Q: A phenylalanine sits among the leucines and arginines of a largely helical site on our target, an arginine--tRNA ligase from an Akkermansiaceae bacterium, possibly just one domain of it.

The target sequence is MLALQGDTAPYLQYSHVRIRSIFRKLDAPFDATAAGIHLNEAAEIHLVRLIVRFGEILPTILEDHRPNLLANYVLELARAFHSYFEACPVLKAEEPIRSSRLALCELTARTLKQGLHLLGIDVPERM

The starting minibinder, 92 residues long, is SKLFKKIAKFFFSENAELLFKVFKAFFNKSLKEYKKDKKNGDASDKKIKKYISYMQLAIKQMAKISSNISSESNRKGLKKIIKLFLEFLKER

Predicted structure:
């Protein structure tokens, strides 16, 4: 845990667990790769822009040994997800938007987990 | 470190199909918003540079995925996106 403040790590771990709880409410495993992606709301666009940026920033972080940049990115991603989840109903949305929003949740959870793992933070499936 | 690079590469290969689909959607949305703003007379130089930046970022990340692990579908999708971007550059 190189660059995170003590109270930030639990917040990020909880953010991942909260996303996974959405999927536990489903009757069957969700296949995110089968979903069409629809970006209608500003919060969806902002979240996706951060996901796209992960591939951009990661080489720099690894080459320049900048764990601060990775920590800041992961925090920014978690905050963007929070705003997204408040603005964009997921389970109550109608198809095809519901599946699109679930796919964004899944990809966000995977990205958060990867970022935290690179920071040396284990991510439980539930707390 | 060598372990961190291996982990990051694995993430992109494991999620290649979903990431490619999301990056493609981001490109298409950026192009759609540009066209909407231009039709409404609201396409300032600053907005145009932003949309170009977003489309370039999406293409770069899609190409990165395609060069590492790609399906025929992803490769065809990337070719279509590049064609759309080149047409955009010619017409703006």
């Amino acid at each position: 845990m190189l660059a995170l403040q003590g109270d930030t790590a639990p917040y990020l771990q909880y953010s991942h667990v909260r996303i996974r709880s959405i999927f536990r409410k489903l009757d069957a495993p969700f296949d995110a790769t089968a979903a069409g992606i629809h970006l209608n709301e500003a919060a969806e666009i902002h979240l996706v822009r951060l996901i796209v940026r992960f591939g951009e920033i990661l080489p720099t972080i690894l080459e320049d040994h900048r764990p601060n940049l990775l920590a800041n990115y992961v925090l920014e991603l978690a905050r963007a997800f929070h705003s997204y989840f408040e603005a964009c109903p997921v389970l109550k949305a109608e198809e095809p938007i519901r599946s699109s929003r679930l796919a964004l949740c899944e990809l966000t959870a995977r990205t958060l987990k990867q970022g935290l793992h690179l920071l040396g933070i284990d991510v439980p499936e539930r707390m | 470190s060598k372990l961190f690079k291996k982990i990051a590469k694995f993430f992109f290969s494991e999620n290649a199909e979903l990431l490619f689909k999301v990056f493609k959607a981001f490109f298409n949305k950026s192009l759609k918003e540009y066209k909407k703003d231009k039709k409404n007379g609201d396409a300032s130089d600053k907005k145009i540079k932003k949309y170009i930046s977003y489309m370039q970022l999406a293409i770069k990340q899609m190409a990165k995925i395609s060069s590492n692990i790609s399906s025929e579908s992803n490769r065809k999708g990337l070719k279509k996106i590049i064609k759309l971007f080149l047409e955009f550059l010619k017409e703006r």

How do the two meet?

A: That phenylalanine is the target's F54. The binder's first helix runs past it, from target L62 and L118 at one end to I37 and L39 at the other. Its second helix lies by target R49, V52 and G55. All structures and binding changes here are computational predictions, not observations.

Q: Are the binder edits I7L, F12L and L18K together likely to reinforce the interaction?

A: No, it is predicted to be severely undermined. In the starting binder, I7 rests against target H117 and L118, F12 against F54, G55 and L58, and L18 against A32 and L107. The edited binder cannot be placed reliably, so its contacts are unknown. Shrinking a ring or putting charge into a nonpolar patch could be costly, but no edit can be blamed individually. The start remains the best design so far.

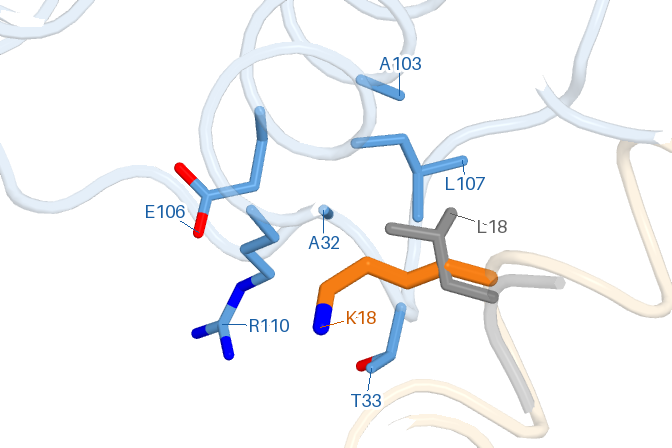
L18K near target A32, L107 and R110, with the old side chain gray, the new one orange and target residues blue. These views use one predicted model apiece and draw its polar contacts as dashes; the text goes by what most predictions agree on, which may be fewer bonds.

Q: Is A25T a gain, a loss or neutral?

A: Neutral, by prediction. Threonine touches target I37 and L39 just as alanine does, suggesting room for a little more bulk but no reward. Alanine stays.

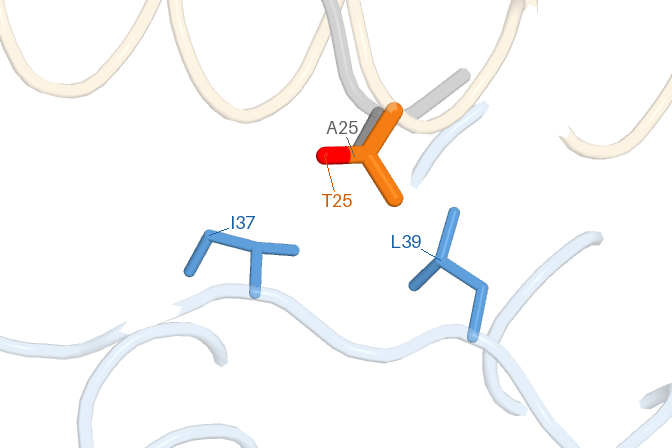
A25T beside target I37 and L39.

Q: Could E17H, L19H and Y54Q give the binder a tighter hold?

A: No, the modelled hold is looser. Binder H17 leans on target T33, which glutamate only grazes, and H19 keeps the leucine's contact with L107. Binder Q54 hydrogen-bonds to target R49 in place of tyrosine's packing. Elsewhere, binder K5, K21 and F23 lose touch with target L62, I37 and I51, respectively. That lost packing may outweigh the new bond, and the candidate is dropped.

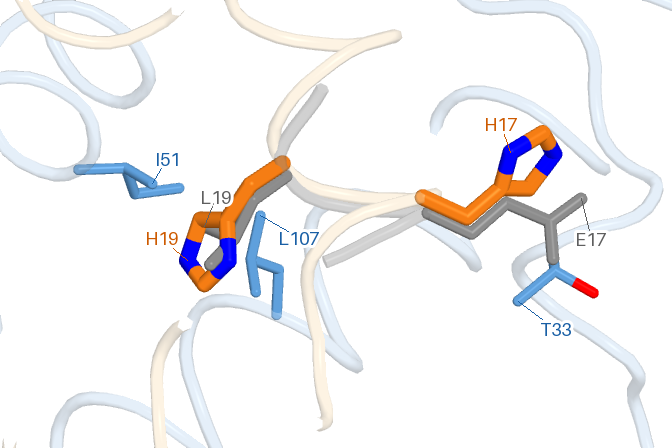
L19H and E17H with target T33, I51 and L107.

Q: Would K29Y be a step backward?

A: No, the prediction is more like standing still. Lysine bonds to the backbone of target L39 and lies against L39 and I45. Tyrosine keeps only I45, and binder K21 slips off target I37. These contacts appear dispensable, though the edit is not kept.

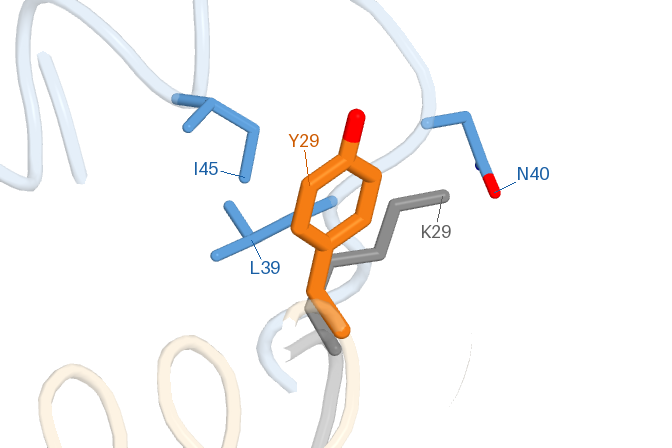
K29Y near target L39, N40 and I45.

Q: Does the candidate with L19I, V22L and F23E enhance binding?

A: No, it reduces predicted binding. Binder position 19 still meets target L107, but position 22 trades I37 and L107 for I51, keeping V48. Binder E23 retains target V52 and loses I51. Binder N15 gains target L107, while K21 loses I37 and K64 its bond to G55. A carboxylate beside nonpolar side chains is a plausible cost, though not isolated here. We stay with the start.

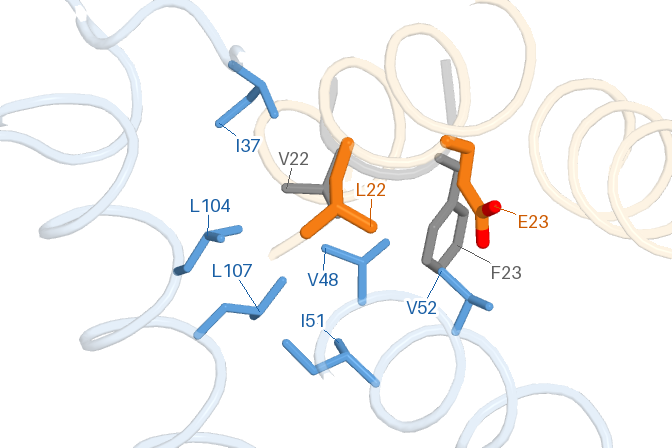
V22L and F23E among target I37, V48, I51, V52 and L107.

Q: Could Y54D boost affinity?

A: Yes, it likely boosts binding. Tyrosine simply lies against target R49, whereas aspartate keeps that contact and adds a salt bridge. Binder L57 also reaches target R53. Pairing opposite charges probably explains the gain, even though binder K50 now brings a positive charge close to R49. This becomes the best design so far.

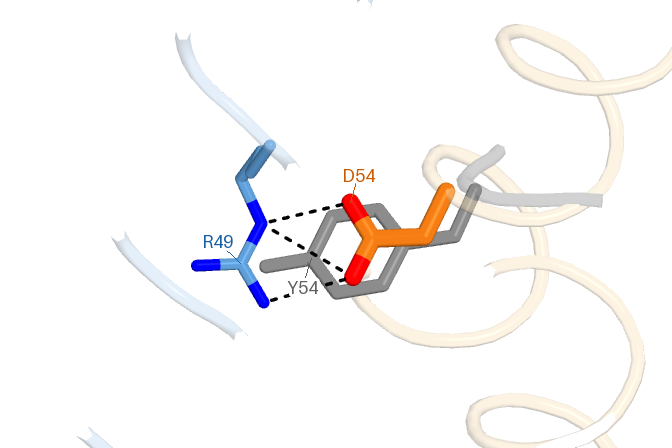
Y54D beside target R49.

Q: On that design, is K21Y likely to reinforce the interaction?

A: No, it is likely left as is. Lysine hydrogen-bonds to the backbone of target T33 and A35 and touches I37. Tyrosine only rests on T33, while binder F26 picks up target L39. New packing may offset the lost bonds. Lysine stays.

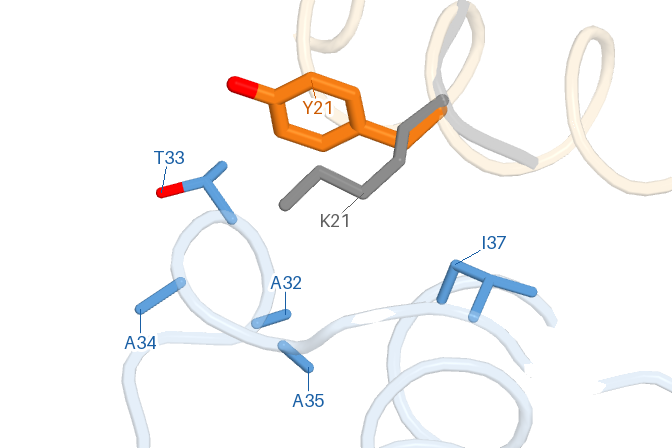
K21Y near target T33, A35 and I37.

Q: How would you label F4L, K21M and V22I together: gain, loss or neutral?

A: Neutral, as computed. Binder position 4 keeps target L118 but loses L62. Methionine at 21 gives up the backbone bonds and lies against target T33 and I37. Isoleucine at 22 matches valine's contacts with target I37, V48, L104 and L107, as suits a similar branched side chain. None is carried forward.

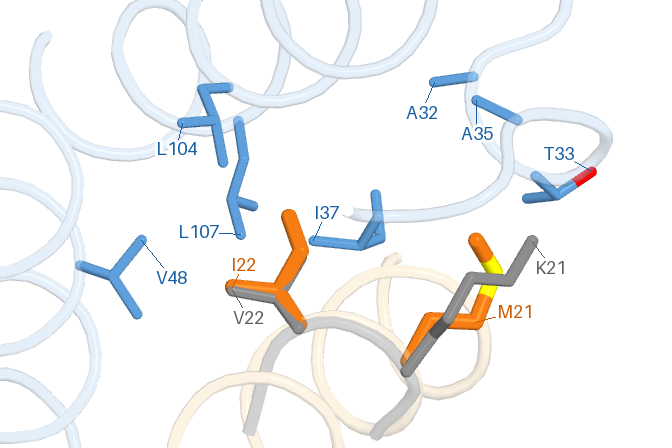
V22I and K21M with target T33, I37, V48, L104 and L107.

Q: Could S1N tighten the hold?

A: No, the predicted hold stays similar. Serine only brushes target L62 and H65, while asparagine hydrogen-bonds to H65. A bond at a presumably mobile chain end may be worth little, and serine stays.

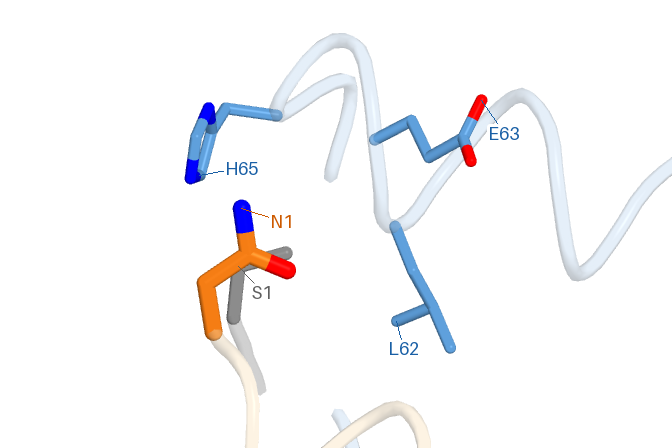
S1N near target L62, E63 and H65.

Q: Would I7E, L19Q and F88V be a step backward?

A: No, they are a predicted step forward. Binder position 7 exchanges packing against target H117 and L118 for a hydrogen bond to H117. Binder Q19 still touches target L107, and position 88, in the third helix, has no stable target contact either way. Binder F4 loses target L62, and F23 loses I51. The histidine bond may help, but the edits come together, so none earns the credit alone. All three join Y54D in the best design so far.

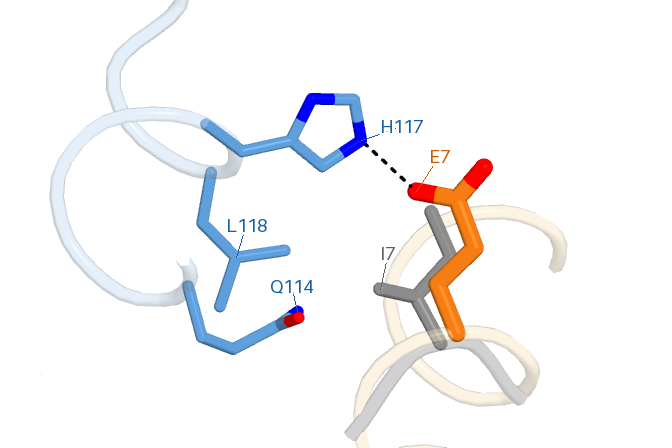
I7E near target Q114, H117 and L118.

Q: Does K64R enhance binding from there?

A: No, modelled binding is essentially unaltered. Both side chains bond to the backbone of target G55, and arginine's added contact with P59 brings no evident benefit. Lysine is retained.

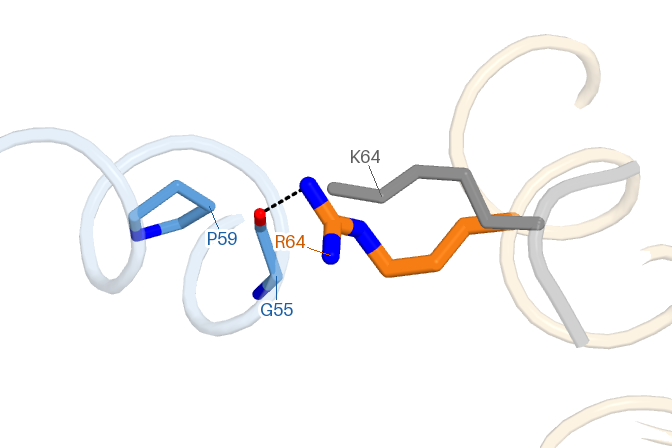
K64R beside target G55 and P59.

Q: Could L3F raise affinity?

A: No, binding likely stays level. Neither side chain makes lasting contact with the target, so the ring seems to have nothing to grip. Leucine stays.

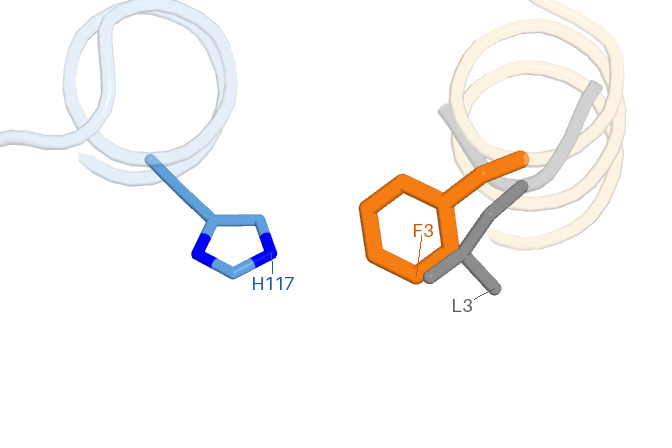
L3F with target H117.

Q: Is F11I likely to reinforce the interaction?

A: No, it is likely undermined. The binder's ring nestles among target F54, R110, T111 and Q114, and isoleucine reaches only Q114. Binder E7, N15 and F23 gain packing with target H117, R110 and I51, respectively, while K5 loses L62 and Q61 loses E56. The shorter, branched side chain apparently cannot fill the ring's space, so F11 stays.

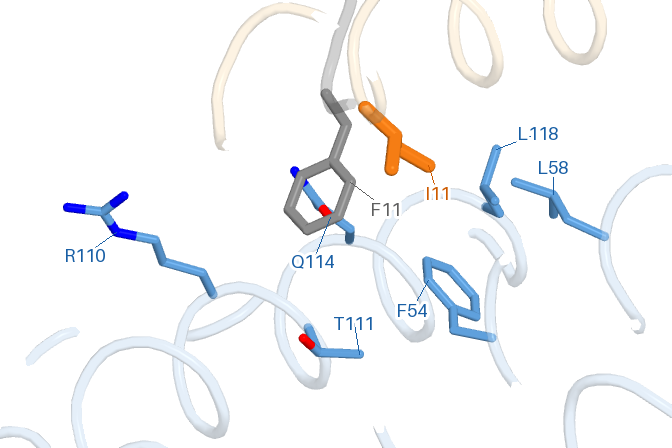
F11I among target F54, R110, T111 and Q114.

Q: Gain, loss or neutral for F4Y?

A: Neutral in the prediction. Either ring lies against target L118, and the hydroxyl finds no new partner. The edit is set aside.

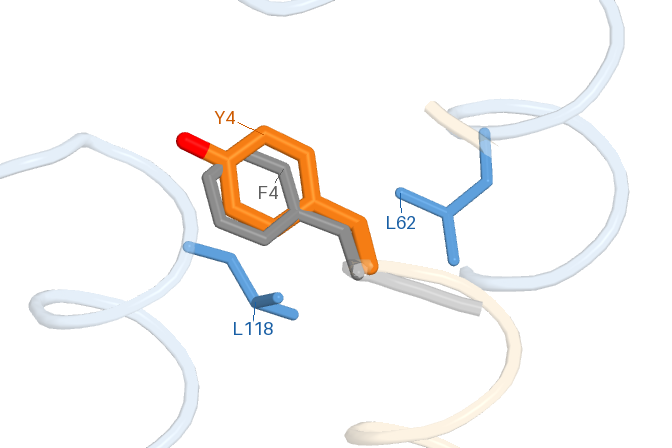
F4Y near target L62 and L118.

Q: Could F4I, K64R and S67P tighten the hold?

A: No, the expected hold is similar. Binder position 4 switches from target L118 to L62. Binder R64 only skims target G55 and P59, without the backbone bond, and position 67 has no steady contact before or after. Proline can disrupt a helix, but no net penalty shows here. The best design so far is unchanged.

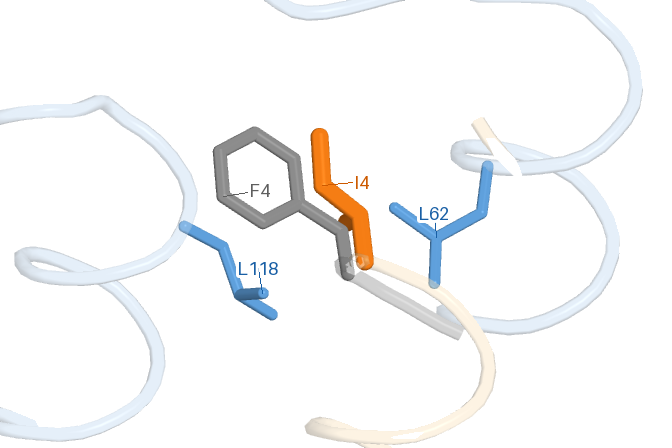
F4I near target L62 and L118.

Q: Would K29Y be a step backward on this newer design?

A: No, the prediction again amounts to standing still. Here lysine touches target L39 and I45 without a backbone bond, and tyrosine keeps only I45. The L39 contact again seems expendable, and the edit is not adopted.

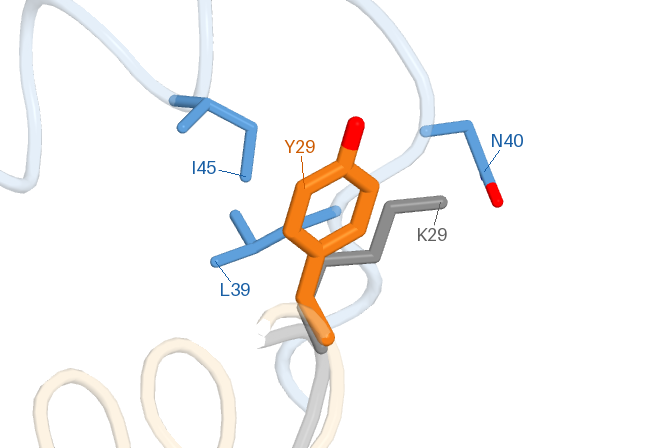
K29Y with target L39, N40 and I45.

Q: Does F4I alone enhance binding?

A: No, computed binding is about the same. Isoleucine meets target L62 where phenylalanine meets L118, so one nonpolar contact seems to replace another. F4 remains.

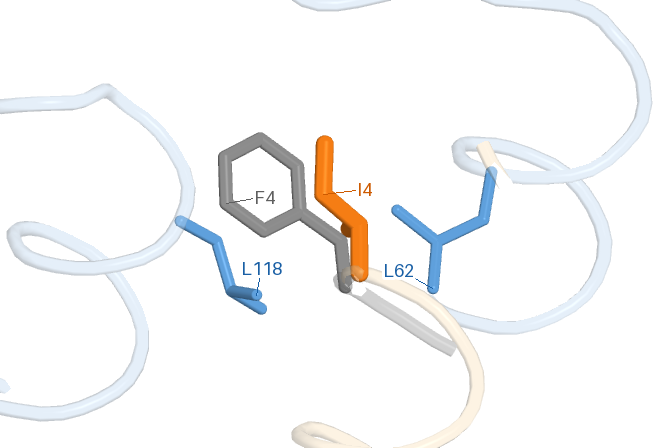
F4I alongside target L62 and L118.

Q: Which design is best overall?

A: The one carrying I7E, L19Q, Y54D and F88V. It is predicted to bind better than the start, with a confidently modelled interface.

Its sequence is SKLFKKEAKFFFSENAELQFKVFKAFFNKSLKEYKKDKKNGDASDKKIKKYISDMQLAIKQMAKISSNISSESNRKGLKKIIKLFLEVLKER

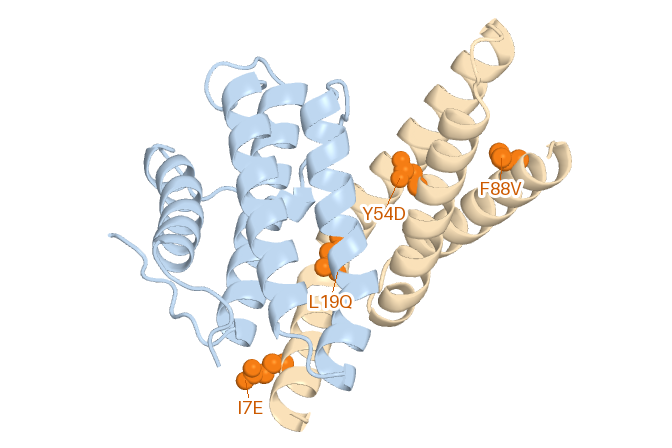
The whole final complex, with the target pale blue, the binder pale orange and side chains that differ from the start as orange spheres.

Q: What does this target want from a binder?

A: The predictions favor an aromatic ring at binder position 11, against target F54, R110, T111 and Q114, and aspartate at binder position 54, paired with target R49. Single edits support both. Glutamate at binder position 7, bonding to target H117, is favored only as part of a group.

Between these points runs a nonpolar strip. Binder F12 meets target F54 and L58, L18 meets L107, V22 meets I37, V48 and L107, and F23 and F26 cover V52. The predictions favor keeping this strip hydrophobic: candidates that include a charge at 18 or 23 fare worse, although other edits accompany them. They also argue against trading the ring at 11 for isoleucine.

Binder positions 1, 3, 4, 21, 25, 29 and 64 tolerate the substitutions tried, and an extra contact at these margins brings no clear predicted gain.